Designing a minibinder against a bacterial LigA domain protein

A tryptophan, with its broad indole ring and hydrogen-bonding NH, sits on a helix of our target, the bacterial extradiol ring-cleavage dioxygenase LigAB LigA subunit domain-containing protein. The binder is a 69-residue minibinder that faces this site with two helices.

Target sequence: MSSYALEKAMWTVGTSPEEAQKFRQSPVTYAEQFNLDADEKVSLATLAVGDMARRGASTLLLLMGFMAVHGPGGMGEYLQRMNKK

Starting binder: SKKEELREVKEFAEEIRENKEDYLEAMKREYGEELPDEIFEVIRKGFEELDRRLQSEIRELEEALEEED

In silico complex, binder last:
């Protein structure tokens, strides 16, 4: 298990509109292509950015991926999830 | 394997280094009137922090492989 796998997923989603669309269509299926354990797949599929950050993922990459999926209006939700314990 | 993991982390770090300025420029083009200039510097610093961590992980993997040899 490595935090860079979560980061690679969020980087891919954040820099490719096509990948962001694939994520939106089926987040659980999309998570299967990355080298993630079961808890990491759930965290990615639910965009639990606070949990991913606690696992060591770069908050910059988490923001990039989150915004690509939710669009520019998603900042408030991102901050709420980042502040959850 | 550790050799495969090292290759993957190096490729990821290189991809980020090659694309970070283009990403920042695109963000400034799309959101420059909506966001303060300070936000783009925060993003740039975030890329620098990420790169430092990835380089540290690369060093750790290289050291681990040397000990196995």
């Amino acid at each position: 298990m490595s935090s860079y796998a979560l980061e690679k997923a969020m980087w891919t989603v954040g820099t490719s509109p096509e990948e962001a669309q694939k994520f939106r269509q089926s987040p659980v299926t999309y998570a299967e292509q990355f080298n993630l354990d079961a808890d990491e797949k759930v965290s990615l599929a639910t965009l639990a950015v606070g949990d991913m950050a606690r696992r060591g993922a770069s908050t910059l990459l988490l923001l990039m991926g989150f915004m690509a999926v939710h669009g520019p209006g998603g900042m408030g939700e991102y901050l709420q999830r980042m502040n959850k314990k | 394997s550790k050799k495969e993991e090292l290759r993957e982390v190096k490729e990821f770090a290189e991809e980020i280094r090659e694309n970070k300025e283009d990403y920042l420029e695109a963000m400034k083009r799309e959101y420059g009137e909506e966001l303060p200039d300070e936000i783009f510097e925060v993003i740039r610093k975030g890329f620098e922090e990420l790169d430092r961590r990835l380089q540290s992980e690369i060093r750790e993997l290289e050291e681990a492989l040397e000990e196995e040899d």

Every structure and binding effect described here comes from computation, not from measurement.

At the start, the binder's first helix lays Phe12, Glu15, Ile16 and Asn19 against target Trp11, and Glu5 and Val9 against target Tyr4. Its second helix covers the target's hydrophobic Leu60, Leu61 and Met64. Each variant edits the running best binder, initially this starting design.

1. Does Tyr23Phe + Arg53Tyr + Glu57Leu undermine what the running best does well? Yes, predicted binding falls sharply. Before the edits, binder Tyr23 rests on target Met64, Arg53 forms a salt bridge with target Glu7, and Glu57 grazes target Tyr4. With a hydroxyl and two charges gone, the variant cannot be placed reliably on the target. Losing the salt bridge may matter, but no edit can be blamed individually.

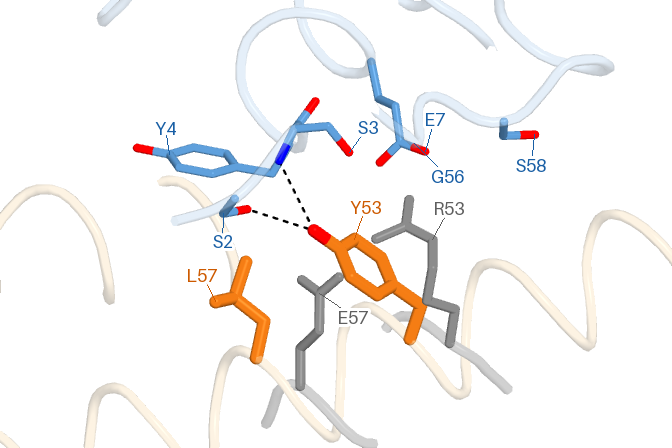
Arg53Tyr + Glu57Leu near target Ser2, Tyr4 and Glu7, with old side chains gray, new ones orange and target residues blue. The close-ups each come from a single predicted structure, whose polar contacts are dashed; the text counts only contacts that most of the models share.

2. What verdict describes the predicted effect of Leu50Trp on binding? Decline, and a steep one. Binder Leu50, on the second helix, lies against target Leu61, whereas the variant has no dependable bound arrangement. The indole is probably too bulky for a space that suits leucine.

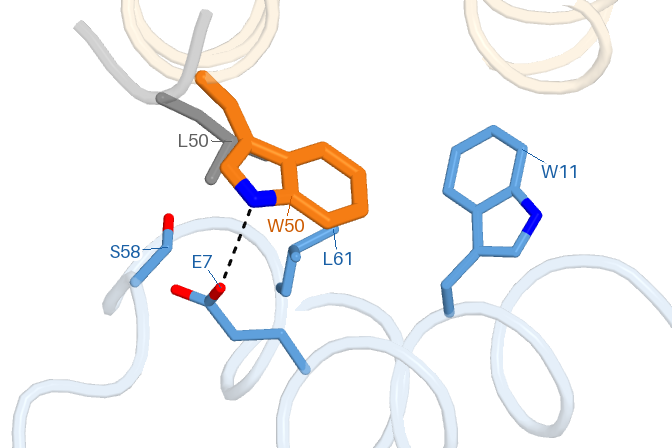
Leu50Trp beside target Glu7, Trp11, Ser58 and Leu61.

3. Suppose Ile16Leu enters the binder: what happens to binding? It probably weakens. Both side chains touch target Trp11, so the contacts alone do not explain the loss. Isoleucine branches nearer the backbone, a shape that may fit the ring more closely.

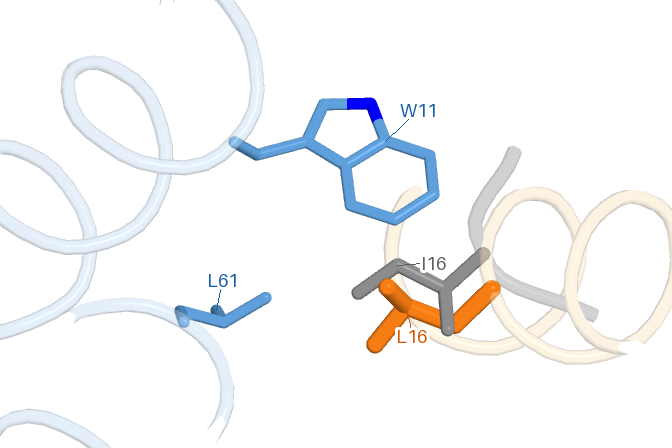
Ile16Leu with target Trp11 and Leu61.

4. Does Glu8Gln + Tyr31His + Phe47Val undercut the running best? Yes, modelled binding is weaker. Binder Glu8 and Tyr31 only brush target Tyr4 and Pro72, respectively, while Phe47 spans target Trp11, Leu60 and Met64. No trustworthy complex emerges after the edits. Removing that bridging ring is a plausible cause, though this variant does not isolate it.

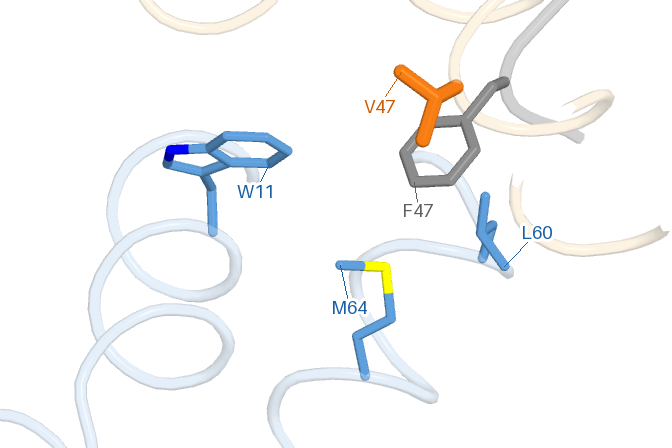
Phe47Val among target Trp11, Leu60 and Met64.

5. What is expected of binding with Ile16Ser? Decline. Binder Ile16 offers target Trp11 a hydrophobic surface that small, polar serine cannot supply, and the binder's placement becomes uncertain. Since leucine also falls short, this position seems to need the shape as well as the greasiness.

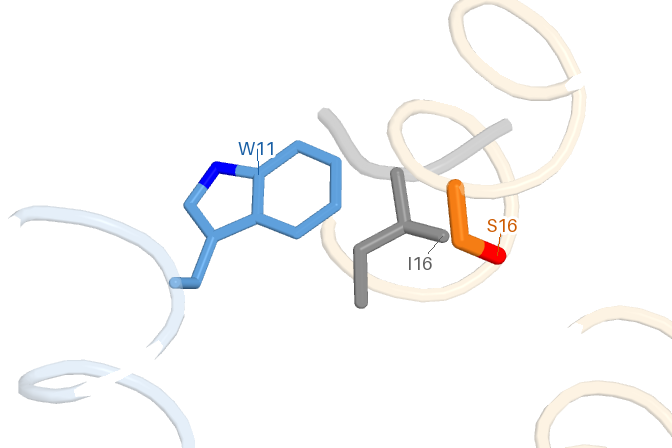
Ile16Ser next to target Trp11.

6. What happens if the binder takes on Gly46Glu? Predicted binding improves, and this variant becomes the running best. Glycine hardly reaches target Leu60, but glutamate settles against it, presumably through its methylene groups, and may also steady the second helix. Elsewhere, binder Glu57 gains a hydrogen bond to target Ser2, while binder Phe12 loses touch with target Leu61.

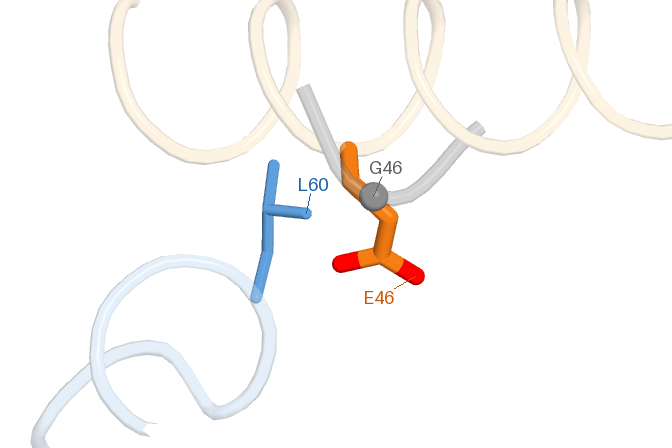
Gly46Glu beside target Leu60.

7. Does the binder edit Leu61Tyr erode what the running best achieves? No, it keeps pace in the prediction, and is not carried forward. The binder's own Leu61 has no lasting contact with the target, and tyrosine merely skims target Tyr4, apparently too lightly to matter.

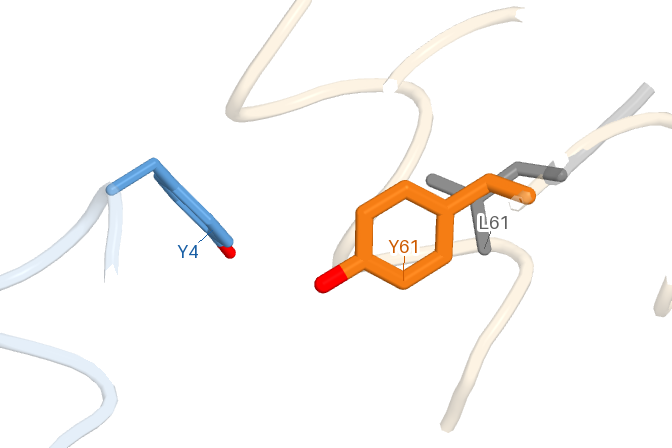
Binder Leu61Tyr near target Tyr4.

8. Which word sums up computed binding after Glu8Asp + Ile43Val + Glu46Gln? Improvement, and all three edits join the running best. Binder Glu8, which by now hydrogen bonds to target Tyr4, gives way to a shorter aspartate that still leans on the ring and forms a salt bridge with target Lys8. Binder Glu11 pairs with that lysine too, while Val43 and Gln46 stay on target Leu60 like their predecessors. The charge pairing is an attractive explanation, but the credit belongs to the edits as a group.

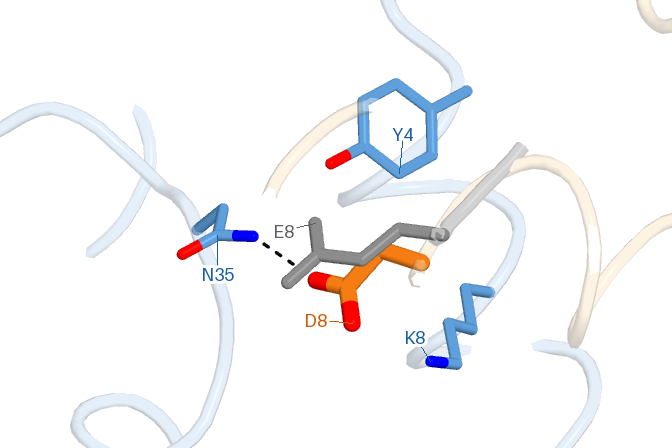
Glu8Asp with target Tyr4, Lys8 and Asn35.

9. Suppose we introduce Glu66Ala: how does binding respond? Little change is expected, and the running best stays. Neither side chain, near the end of the second helix, keeps any contact with the target.

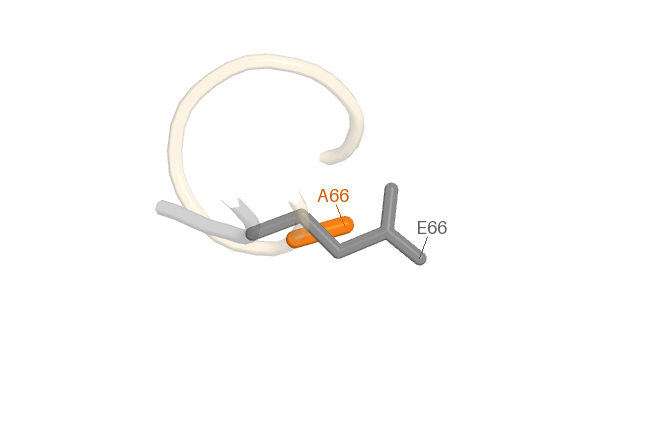
Glu66Ala, with no target residue close enough to draw.

10. Does Asn19Leu compromise the running best? Yes, predicted binding suffers badly. Leucine keeps asparagine's contact with target Trp11 and adds target Thr15. Around target Tyr4, binder Asp8 gains a backbone hydrogen bond and Phe12 gains contact, but Glu5 lets go. Binder Asp8 and Glu11 also lose their salt bridges to target Lys8, suggesting that the new packing comes with a costly shift along the helix.

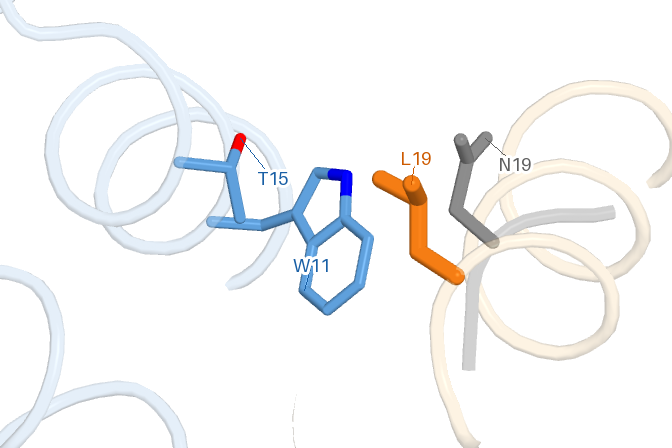
Asn19Leu beside target Trp11 and Thr15.

11. What verdict fits the modelled binding effect of Asn19Ser? Decline. Serine touches target Trp11 just as asparagine does, so the contacts leave the result unexplained. With leucine also disfavored, asparagine's combination of reach and polarity may be what suits this spot.

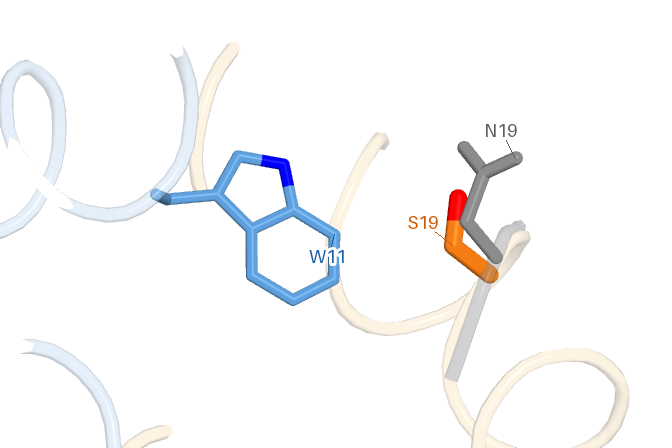
Asn19Ser next to target Trp11.

12. If Asp8Asn is introduced, what becomes of binding? It is expected to weaken greatly. Asparagine stays against target Tyr4 and hydrogen bonds to it, but the neutral amide cannot form aspartate's salt bridge with target Lys8. That lysine also trades binder Glu11 for Glu15. Because size hardly changes, charge is the likely difference.

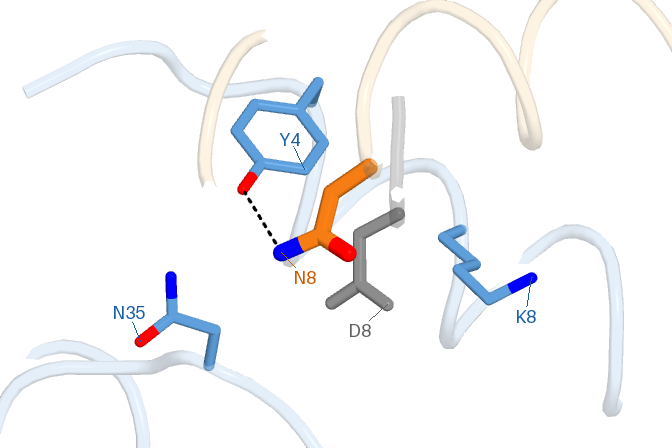
Asp8Asn with target Tyr4, Lys8 and Asn35.

13. Does Asp8Pro + Val9Ala + Glu11Met undermine the running best's hold? Yes, severely, according to the prediction. Binder Pro8 and Met11 make no sustained target contact, so the salt bridges to target Lys8 vanish, although Ala9 still meets target Tyr4 as valine does. Binder Leu54 and Glu57 now reach that tyrosine as Glu5 leaves it, Phe47 picks up target Met64, and Val43 slips off target Leu60. Lost charge and proline's tendency to disrupt helices could both contribute.

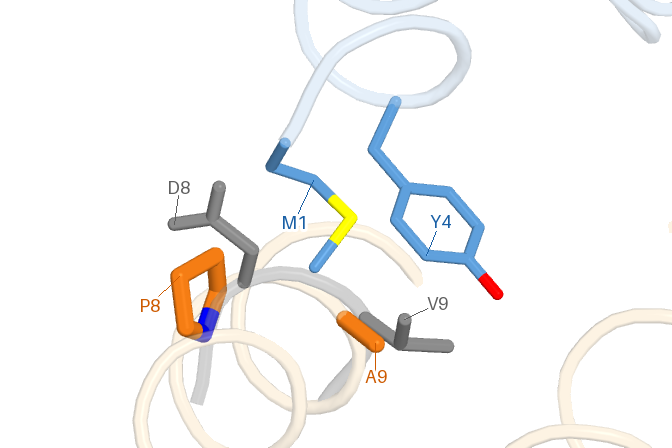
Asp8Pro + Val9Ala near target Met1 and Tyr4, with the old binder laid onto the new pose.

14. How would you put the predicted effect of Glu57Ala? Decline. Alanine cannot keep glutamate's hydrogen bond to target Ser2 and only brushes target Tyr4, while binder Asp8 stops resting on that ring. The polar link may help hold this end of the interface in place.

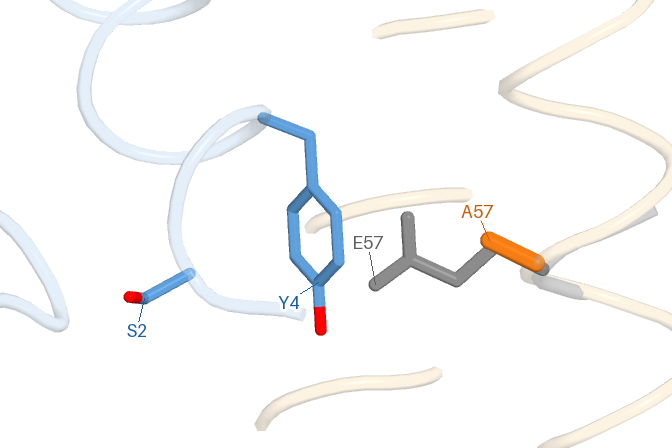
Glu57Ala near target Ser2 and Tyr4.

15. Suppose the binder carries Asp8Gln: what follows? Computed binding drops a long way. Glutamine touches and hydrogen bonds to target Tyr4 but gives up the salt bridge to target Lys8, which again switches from binder Glu11 to Glu15. Amides of two lengths fare alike, strengthening the case for a negative charge here.

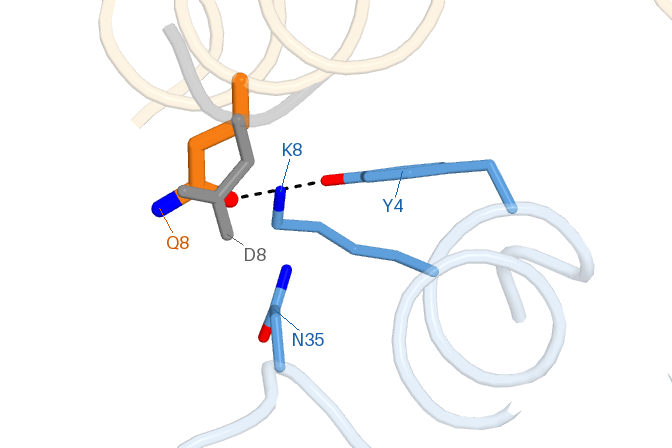
Asp8Gln with target Tyr4, Lys8 and Asn35.

16. Does Glu15Asp spoil what the running best does well? No, it is predicted to build on it, and the edit is kept. Glutamate both lies against target Trp11 and hydrogen bonds to it, while aspartate retains just the hydrogen bond. Binder Phe47 also regains its starting contact with target Met64. The shorter side chain may let the helices seat more comfortably.

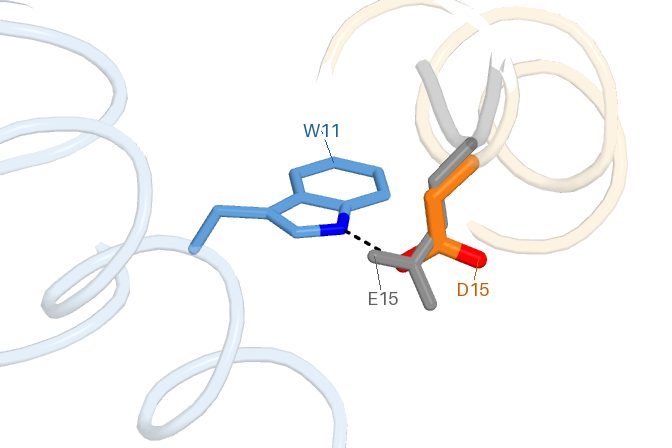
Glu15Asp beside target Trp11.

The overall best design carries Glu8Asp + Glu15Asp + Ile43Val + Gly46Gln. It is predicted to bind far better than the start, with a confidently modelled interface.

Final binder: SKKEELRDVKEFAEDIRENKEDYLEAMKREYGEELPDEIFEVVRKQFEELDRRLQSEIRELEEALEEED

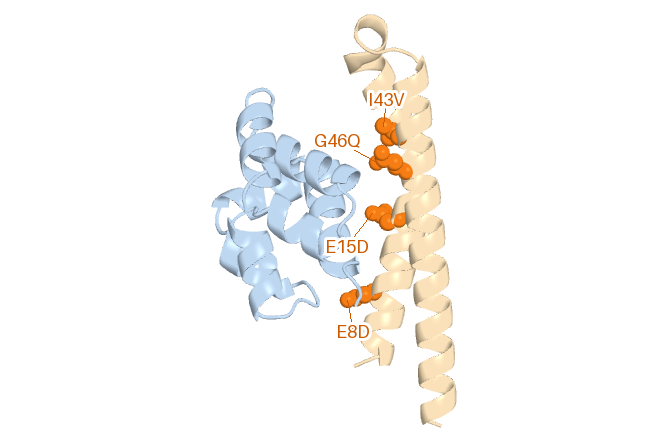
The final complex, with the target pale blue, the binder pale orange and side chains that differ from the start as orange spheres.

So what does this target want from a binder? Around target Trp11, the predictions favor aromatic Phe12 and Phe47, branched Ile16, polar Asn19 and a short hydrogen-bond acceptor, Asp15. Toward target Lys8 they favor negative charge, most clearly at binder Asp8, with Glu11 alongside. Binder Glu5, Asp8 and Val9 surround target Tyr4, with Asp8 also hydrogen bonding to it in the final model, while binder Arg53 pairs with target Glu7 and Glu57 with target Ser2. Binder Tyr23, Val43, Gln46, Phe47 and Leu50 cover the target's Leu60, Leu61 and Met64. Several of these preferences rest on modelled contacts or grouped edits rather than single substitutions.

The predictions argue against tryptophan at binder position 50, leucine or serine at 16 or 19, a neutral amide at 8 and alanine at 57. They favor closely fitted side chains and intact polar pairings over added hydrophobic bulk.